The binder covers a patch of helix and neighbouring strand on a plasmid stabilization system protein from the Patescibacteria group, a surface where aromatic and aliphatic side chains lie among lysines and other polar groups. The binder is a nanobody, numbered sequentially along its chain rather than by an antibody scheme. Every structure and effect on binding described here is a computed prediction, not a laboratory measurement.

Target sequence: MKIIFHKNFEKQYKKFPDKTKQKVKERNILFGKDPYDPILNNHALNGKYMGYRSISITGDIRIIYKFLDKDTALFSEIGTHSDLYS

Starting binder: EVQLVESGGGVVQPGGSLRLSCAASGFTFSRYIMYWYRQAAGIERELIASILQTIFTDYVDSVKGRFTISRDNSENTMYLQMNSLRAEDTGLYYCAAKYAYRGSSGRPEDIDYWGQGTLVTVSS

Folding the sequences together gives this model.
Amino acid sequence: MKIIFHKNFEKQYKKFPDKTKQKVKERNILFGKDPYDPILNNHALNGKYMGYRSISITGDIRIIYKFLDKDTALFSEIGTHSDLYS
Amino acid sequence: EVQLVESGGGVVQPGGSLRLSCAASGFTFSRYIMYWYRQAAGIERELIASILQTIFTDYVDSVKGRFTISRDNSENTMYLQMNSLRAEDTGLYYCAAKYAYRGSSGRPEDIDYWGQGTLVTVSS
Repeated sequence: MKIIFHKNFEKQYKKFPDKTKQKVKERNILFGKDPYDPILNNHALNGKYMGYRSISITGDIRIIYKFLDKDTALFSEIGTHSDLYS
Repeated sequence: EVQLVESGGGVVQPGGSLRLSCAASGFTFSRYIMYWYRQAAGIERELIASILQTIFTDYVDSVKGRFTISRDNSENTMYLQMNSLRAEDTGLYYCAAKYAYRGSSGRPEDIDYWGQGTLVTVSS
């Protein structure tokens, strides 16, 4: 699975502590191997994020993404529930 | 045939800059974690920087803020921008690659492919 990062994702990612950044890296490796691994809690989103999906990082931190094709994903945003829905 | 070919090494004064390149072929570059190692005379190779995809970078403390790893997956090339060079940065610089799905560890015994190295000499 190829992963492309939106500019917004990069800006949001850079603001996290190093411990959280390390967890994001680990989940990115797992996503590339198997996007539907149960630990990721991968699911479709509704409402504001119709057409997007979510994966879990740690705590309430999530990545919002979408598939561009069967082998490529765009990581669009990362943050806590309140960050993403405010 | 897998190849990693380093270039850009040379002699530079303290405080100077160099940009190293690593041209890769024979494997799917974007699926690999890329690494820079260095080796001073009489010392074991030291991992100095790593990059997974375009944004997951790590550095050894002695080069943080001075060195920048990057990659261009469309050109199958990794780079190391080295600024504020010091005498202790002198050594042979190696490009290395490991398949990303085997985890993020940068231990030398886990590396799949090594380059031949490019020499960096920092002296007045």

At the start, the binder's CDR2 loop makes most of the contact. Its I55 and F56 lie against a hydrophobic cluster that includes target F5 and Y13, flanked by binder L52, Q53 and D58. From CDR3, Y101 reaches target M1, G32 and K33. Each design is made from, and compared with, the best so far, called the parent.

The first design is Q53L+I55L. Binder Q53 rests on target F5 and hydrogen-bonds to N28, while I55 sits among target F5, F9, E10 and Y13. With both replacements, the binder is predicted to hold the target less firmly. No reliable bound structure emerges, and this pair alone cannot show which leucine is responsible.

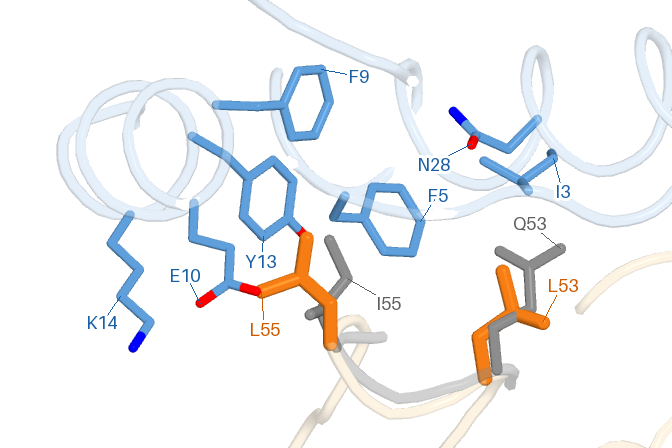
Q53L+I55L near target I3, F5, F9, E10, Y13 and N28, with old side chains gray, new ones orange and target residues blue. These views use one predicted model apiece and draw its polar contacts as dashes; some don't hold up in repeat predictions, and the text doesn't count them.

L52F replaces a leucine lying against target K25 and I29. In predicted binding, it leaves the design about on par with the parent, which stays. The phenylalanine touches only I29, while binder Y101 gains contact with I29 and loses its hydrogen bonds to the target backbone at M1 and G32. A ring seems to fit here without offering a net advantage.

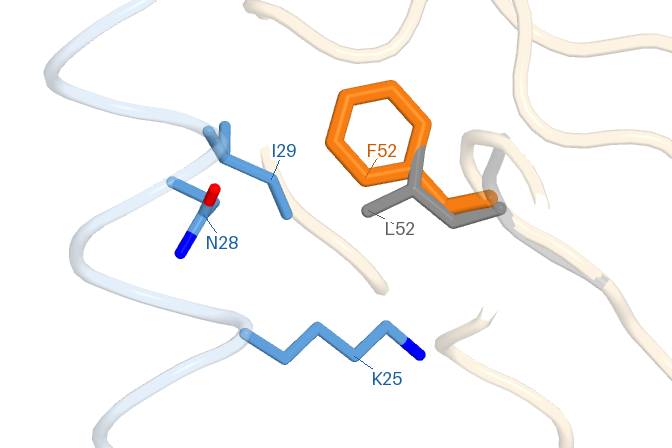
L52F beside target K25, N28 and I29.

Q53H changes the glutamine that spans target F5 and N28. In this model, it appears to leave the binder no better or worse at binding, and it is not kept. Histidine gives up the hydrogen bond and lies on target I3 and F5, so added packing may offset the lost polar contact.

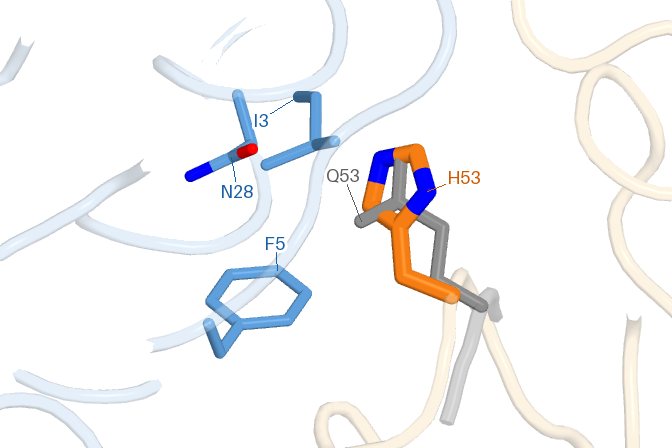
Q53H beside target I3, F5 and N28.

The binder is next altered by S30D+F56Y. S30, in CDR1, has no lasting target contact, whereas F56 lies against target F5, Y13, V24, K25 and N28. The modelled grip tightens, and this design becomes the parent. Y56 keeps those contacts, adds target F9 and hydrogen-bonds to N28, while D30 only grazes target K2. Binder Q53 loses its hydrogen bond to N28, and Y101 its bond to M1. Tyrosine plausibly suits a hydrophobic site with an amide at its edge, though neither replacement is tested alone.

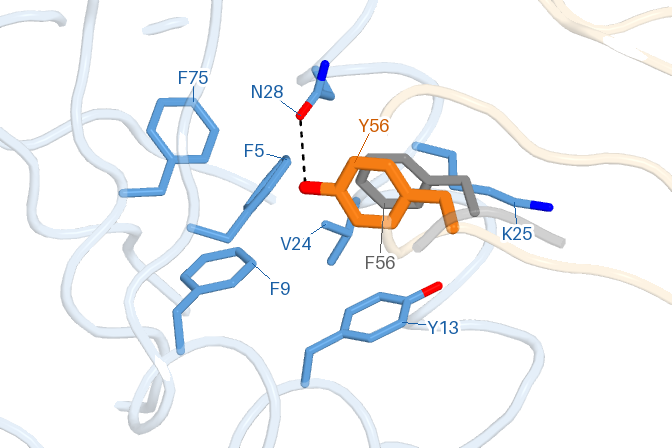
F56Y among target F5, F9, Y13, V24, K25 and N28.

The binder is then changed by I55L, at an isoleucine now touching target F5, F9 and E10. What follows is a large predicted impairment of binding, with no dependable placement on the target. Leucine matches isoleucine in size and is similarly hydrophobic, so the position of the branch probably matters.

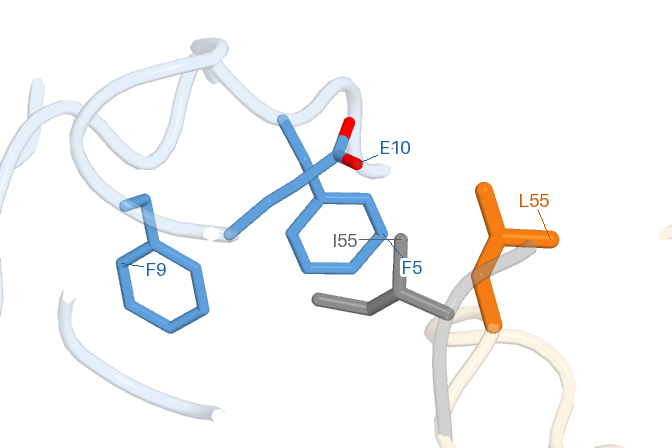
I55L overlaid on the parent's pose, near target F5, F9 and E10.

Y56V exchanges the tyrosine that hydrogen-bonds to target N28 and contacts F5, F9, Y13, V24 and K25. Taken on its own, it appears to disfavor binding strongly in the model. The new contacts are uncertain, but valine is probably too short to span this site, and it has no hydroxyl to offer N28.

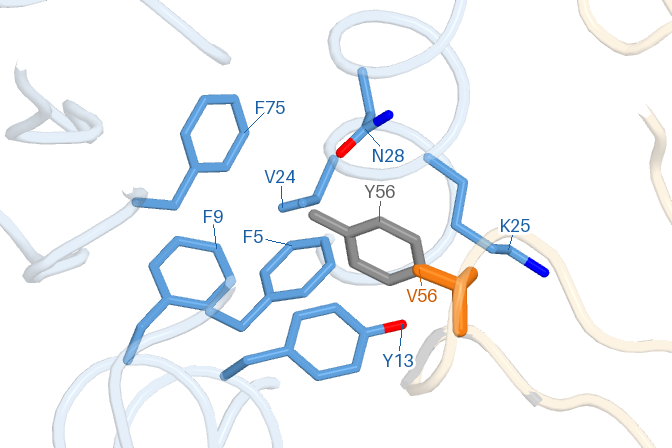
Y56V overlaid on the parent's pose, among target F5, F9, Y13, V24, K25 and N28.

I55Q+D58N changes both the isoleucine on target F5, F9 and E10 and the aspartate that forms a salt bridge with target K25. With this pair, the binder is expected to hold the target far less firmly, and no trustworthy complex results. A polar amide against aromatic rings could be costly, as could losing the charge opposite the lysine.

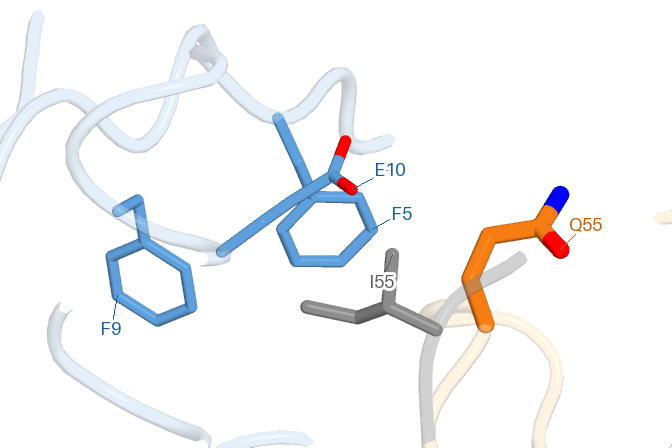
I55Q overlaid on the parent's pose, near target F5, F9 and E10.

I55H puts a ring in place of the same isoleucine, again facing target F5, F9 and E10. For predicted binding, it makes the design far inferior to the parent. The bound arrangement is unresolved, but a flat, partly polar imidazole is presumably a poor substitute for a branched hydrocarbon.

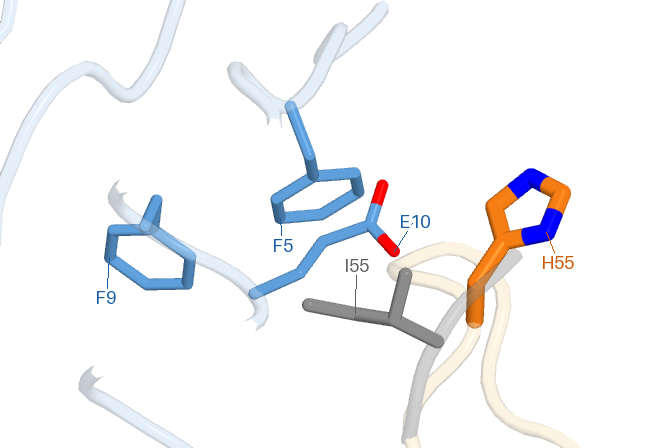
I55H overlaid on the parent's pose, near target F5, F9 and E10.

R31N+L52Y replaces a CDR1 arginine without a consistent target partner and the leucine on target K25 and I29. In this model, the pair appears to leave the binder better at binding, and both are carried forward. N31 hydrogen-bonds to the backbone of target M1, and Y52 covers target K25, N28 and I29. Binder I55 regains target Y13, while Y56 loses F9. Since phenylalanine at 52 was neutral earlier, the gain may come from the tyrosine hydroxyl, from R31N, or from both.

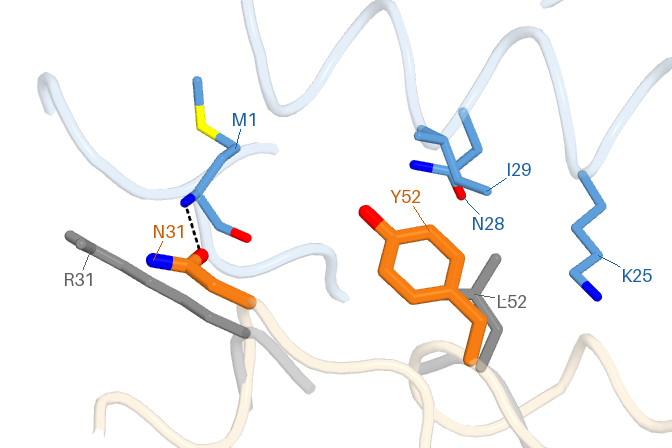
R31N+L52Y with target M1, K25, N28 and I29.

I55L is tried on this new parent, whose isoleucine contacts target F5, F9, E10 and Y13. The computed grip loosens sharply, and the binder finds no well-defined position. The changes nearby do not seem to relax the shape requirement at 55.

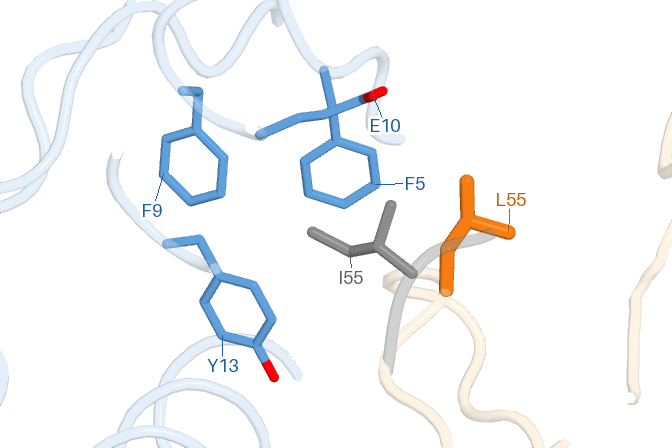
I55L overlaid on the parent's pose, near target F5, F9, E10 and Y13.

The binder is changed by Y52G+Y56F. Y52 lies along target K25, N28 and I29, and Y56 sits in the hydrophobic cluster, bonded to N28. A severe impairment of predicted binding follows, leaving no contacts that can be trusted. Glycine, which removes the side chain and frees the backbone, is the likelier cause, because earlier parents accommodated F56.

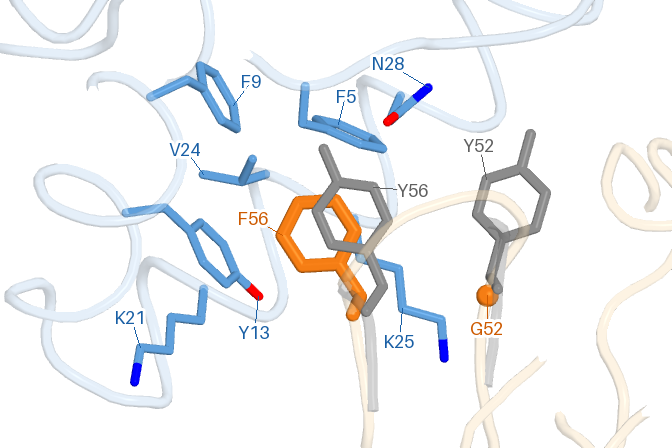
Y52G+Y56F overlaid on the parent's pose, near target F5, Y13, V24, K25, N28 and I29.

Y52S changes only the tyrosine over target K25, N28 and I29. By itself, it is predicted to disfavor binding heavily. The model cannot settle on a complex, but a hydroxyl on so short a side chain probably cannot stand in for the ring's broad surface.

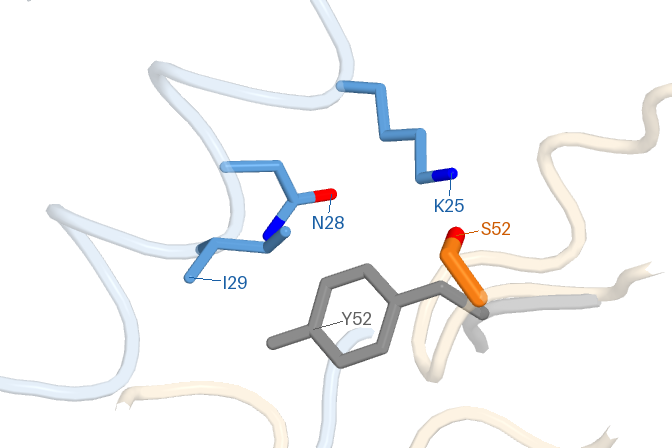
Y52S overlaid on the parent's pose, beside target K25, N28 and I29.

Q53L replaces a glutamine that in this parent touches only target F5. With it, the binder is predicted to hold the target more firmly, and this design becomes the parent. L53 lies on target I3 and F5, hydrophobic strand residues that should suit leucine. Elsewhere, binder S104 gains a hydrogen bond to target Q22, and N31 loses its bond to M1. The glutamine had already lost its bond to target N28, so there may have been little to sacrifice. In hindsight, I55L is the likelier problem in the first design.

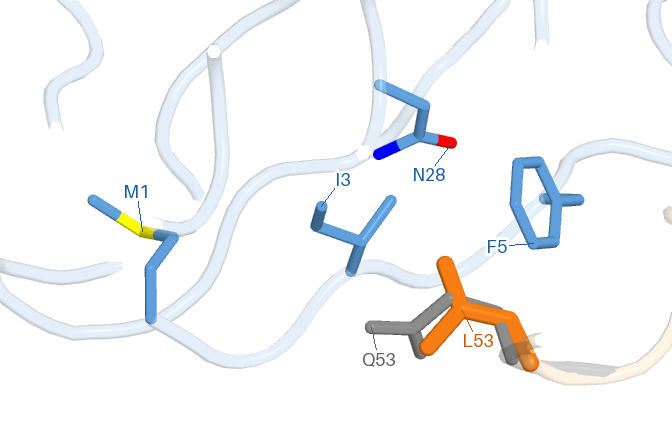
Q53L beside target M1, I3, F5 and N28.

Y52R puts arginine where tyrosine meets target K25, N28 and I29. In modelled binding, the design falls far below the parent and has no credible docked position. A positive charge beside K25 may be repelled, and a flexible chain may cover I29 poorly.

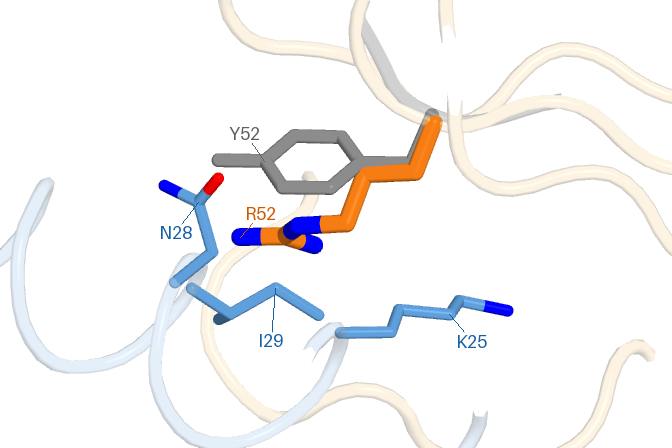
Y52R overlaid on the parent's pose, beside target K25, N28 and I29.

I55V+D58Y alters the isoleucine on target F5, F9, E10 and Y13, together with the aspartate paired with target K25. In this model, the binder appears much worse at binding, and its placement is unreliable. Valine keeps isoleucine's branch point but is a carbon shorter, so it may underfill the site. The bulky, uncharged tyrosine at 58 could also be responsible.

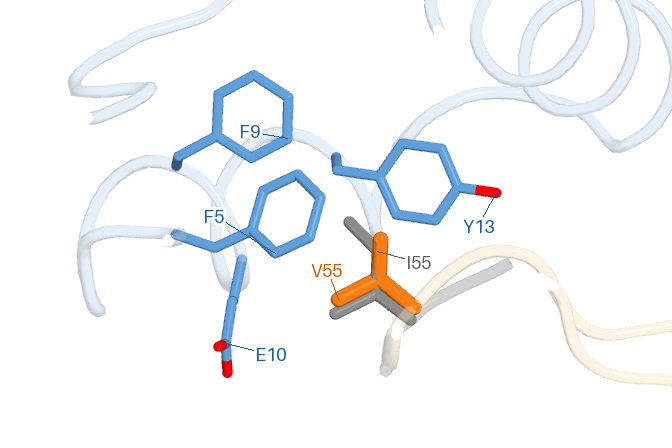
I55V overlaid on the parent's pose, near target F5, F9, E10 and Y13.

The binder is altered by Y52A+Y101R. Y52 covers target K25, N28 and I29, while Y101 rests on target G32 and K33 and hydrogen-bonds to the G32 backbone. The predicted grip is greatly loosened, with no clear bound structure. Both rings are lost at once, and arginine would bring a positive charge near K33, so either replacement could contribute.

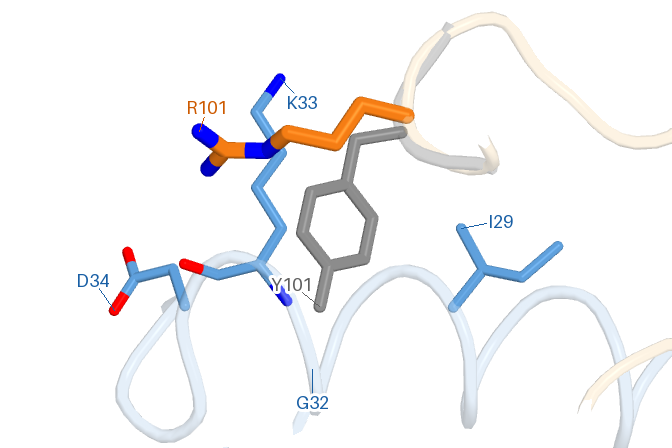
Y101R overlaid on the parent's pose, near target I29, G32, K33 and D34.

Y52E places an acid where the tyrosine contacts target K25, N28 and I29. The result is a large drop in computed binding, without a convincing complex. One might expect glutamate to pair with K25, but this position seems to need nonpolar bulk more than a complementary charge.

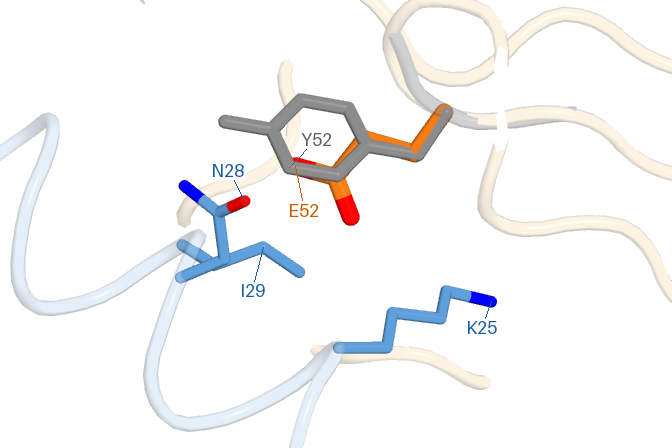
Y52E overlaid on the parent's pose, beside target K25, N28 and I29.

K98G removes a CDR3 lysine side chain that makes no persistent contact with the target. On its own, it appears to favor binding in the model, and it is kept. G98 has no regular target partner either, and both the salt bridge from binder D58 to target K25 and the bond from binder S104 to target Q22 disappear. The contacts do not explain this gain, although altered loop shape or reduced positive charge might.

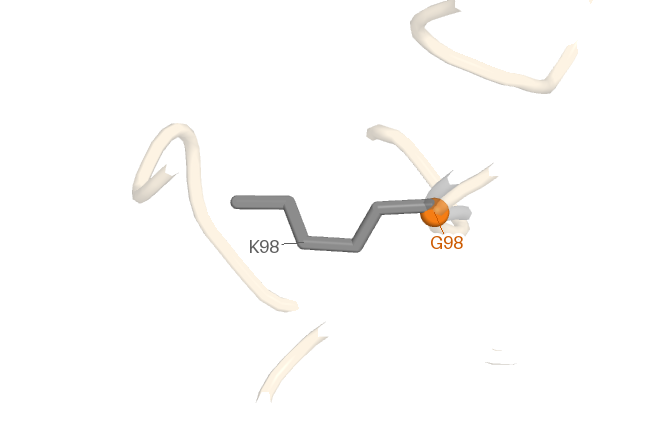
K98G, with no target residue close enough to be drawn.

That design is the best overall. It carries S30D+R31N+L52Y+Q53L+F56Y+K98G and is predicted to bind far better than the start, with moderate confidence in the modelled interface.

Final binder: EVQLVESGGGVVQPGGSLRLSCAASGFTFDNYIMYWYRQAAGIERELIASIYLTIYTDYVDSVKGRFTISRDNSENTMYLQMNSLRAEDTGLYYCAAGYAYRGSSGRPEDIDYWGQGTLVTVSS

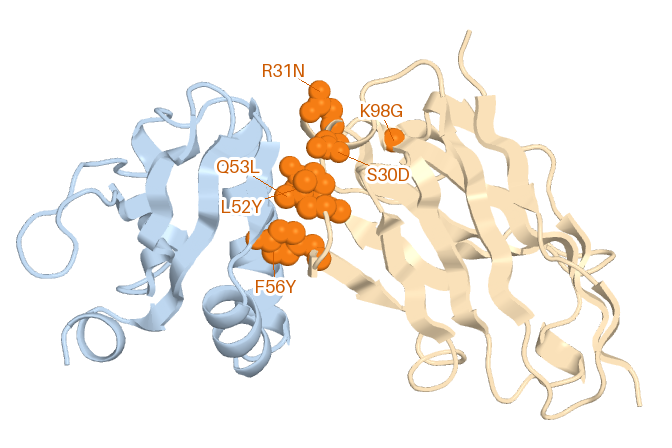
The whole final complex, with the target pale blue, the binder pale orange and side chains that differ from the start as orange spheres.

The predictions favor a binder that meets this target with closely fitted hydrophobic and aromatic side chains, mostly from CDR2. Position 55 calls for isoleucine against target F5, F9, E10 and Y13, since every design that changes it fares worse, even with leucine. Position 56 favors an aromatic ring across target F5, Y13, V24 and K25, with tyrosine adding a hydrogen bond to N28. Leucine suits position 53, over target I3 and F5. Position 52 needs a bulky, uncharged side chain over target K25 and I29: leucine and phenylalanine serve, and the best design has tyrosine. Binder Y101 completes the interface at target I29, G32 and K33, though it is never varied alone.

Away from these contacts, glycine is favored over lysine at 98, and the best design manages without the salt bridge to target K25. The changes to avoid, by these predictions, are small or charged residues at 52, a short side chain at 56, and polar or differently shaped residues at 55.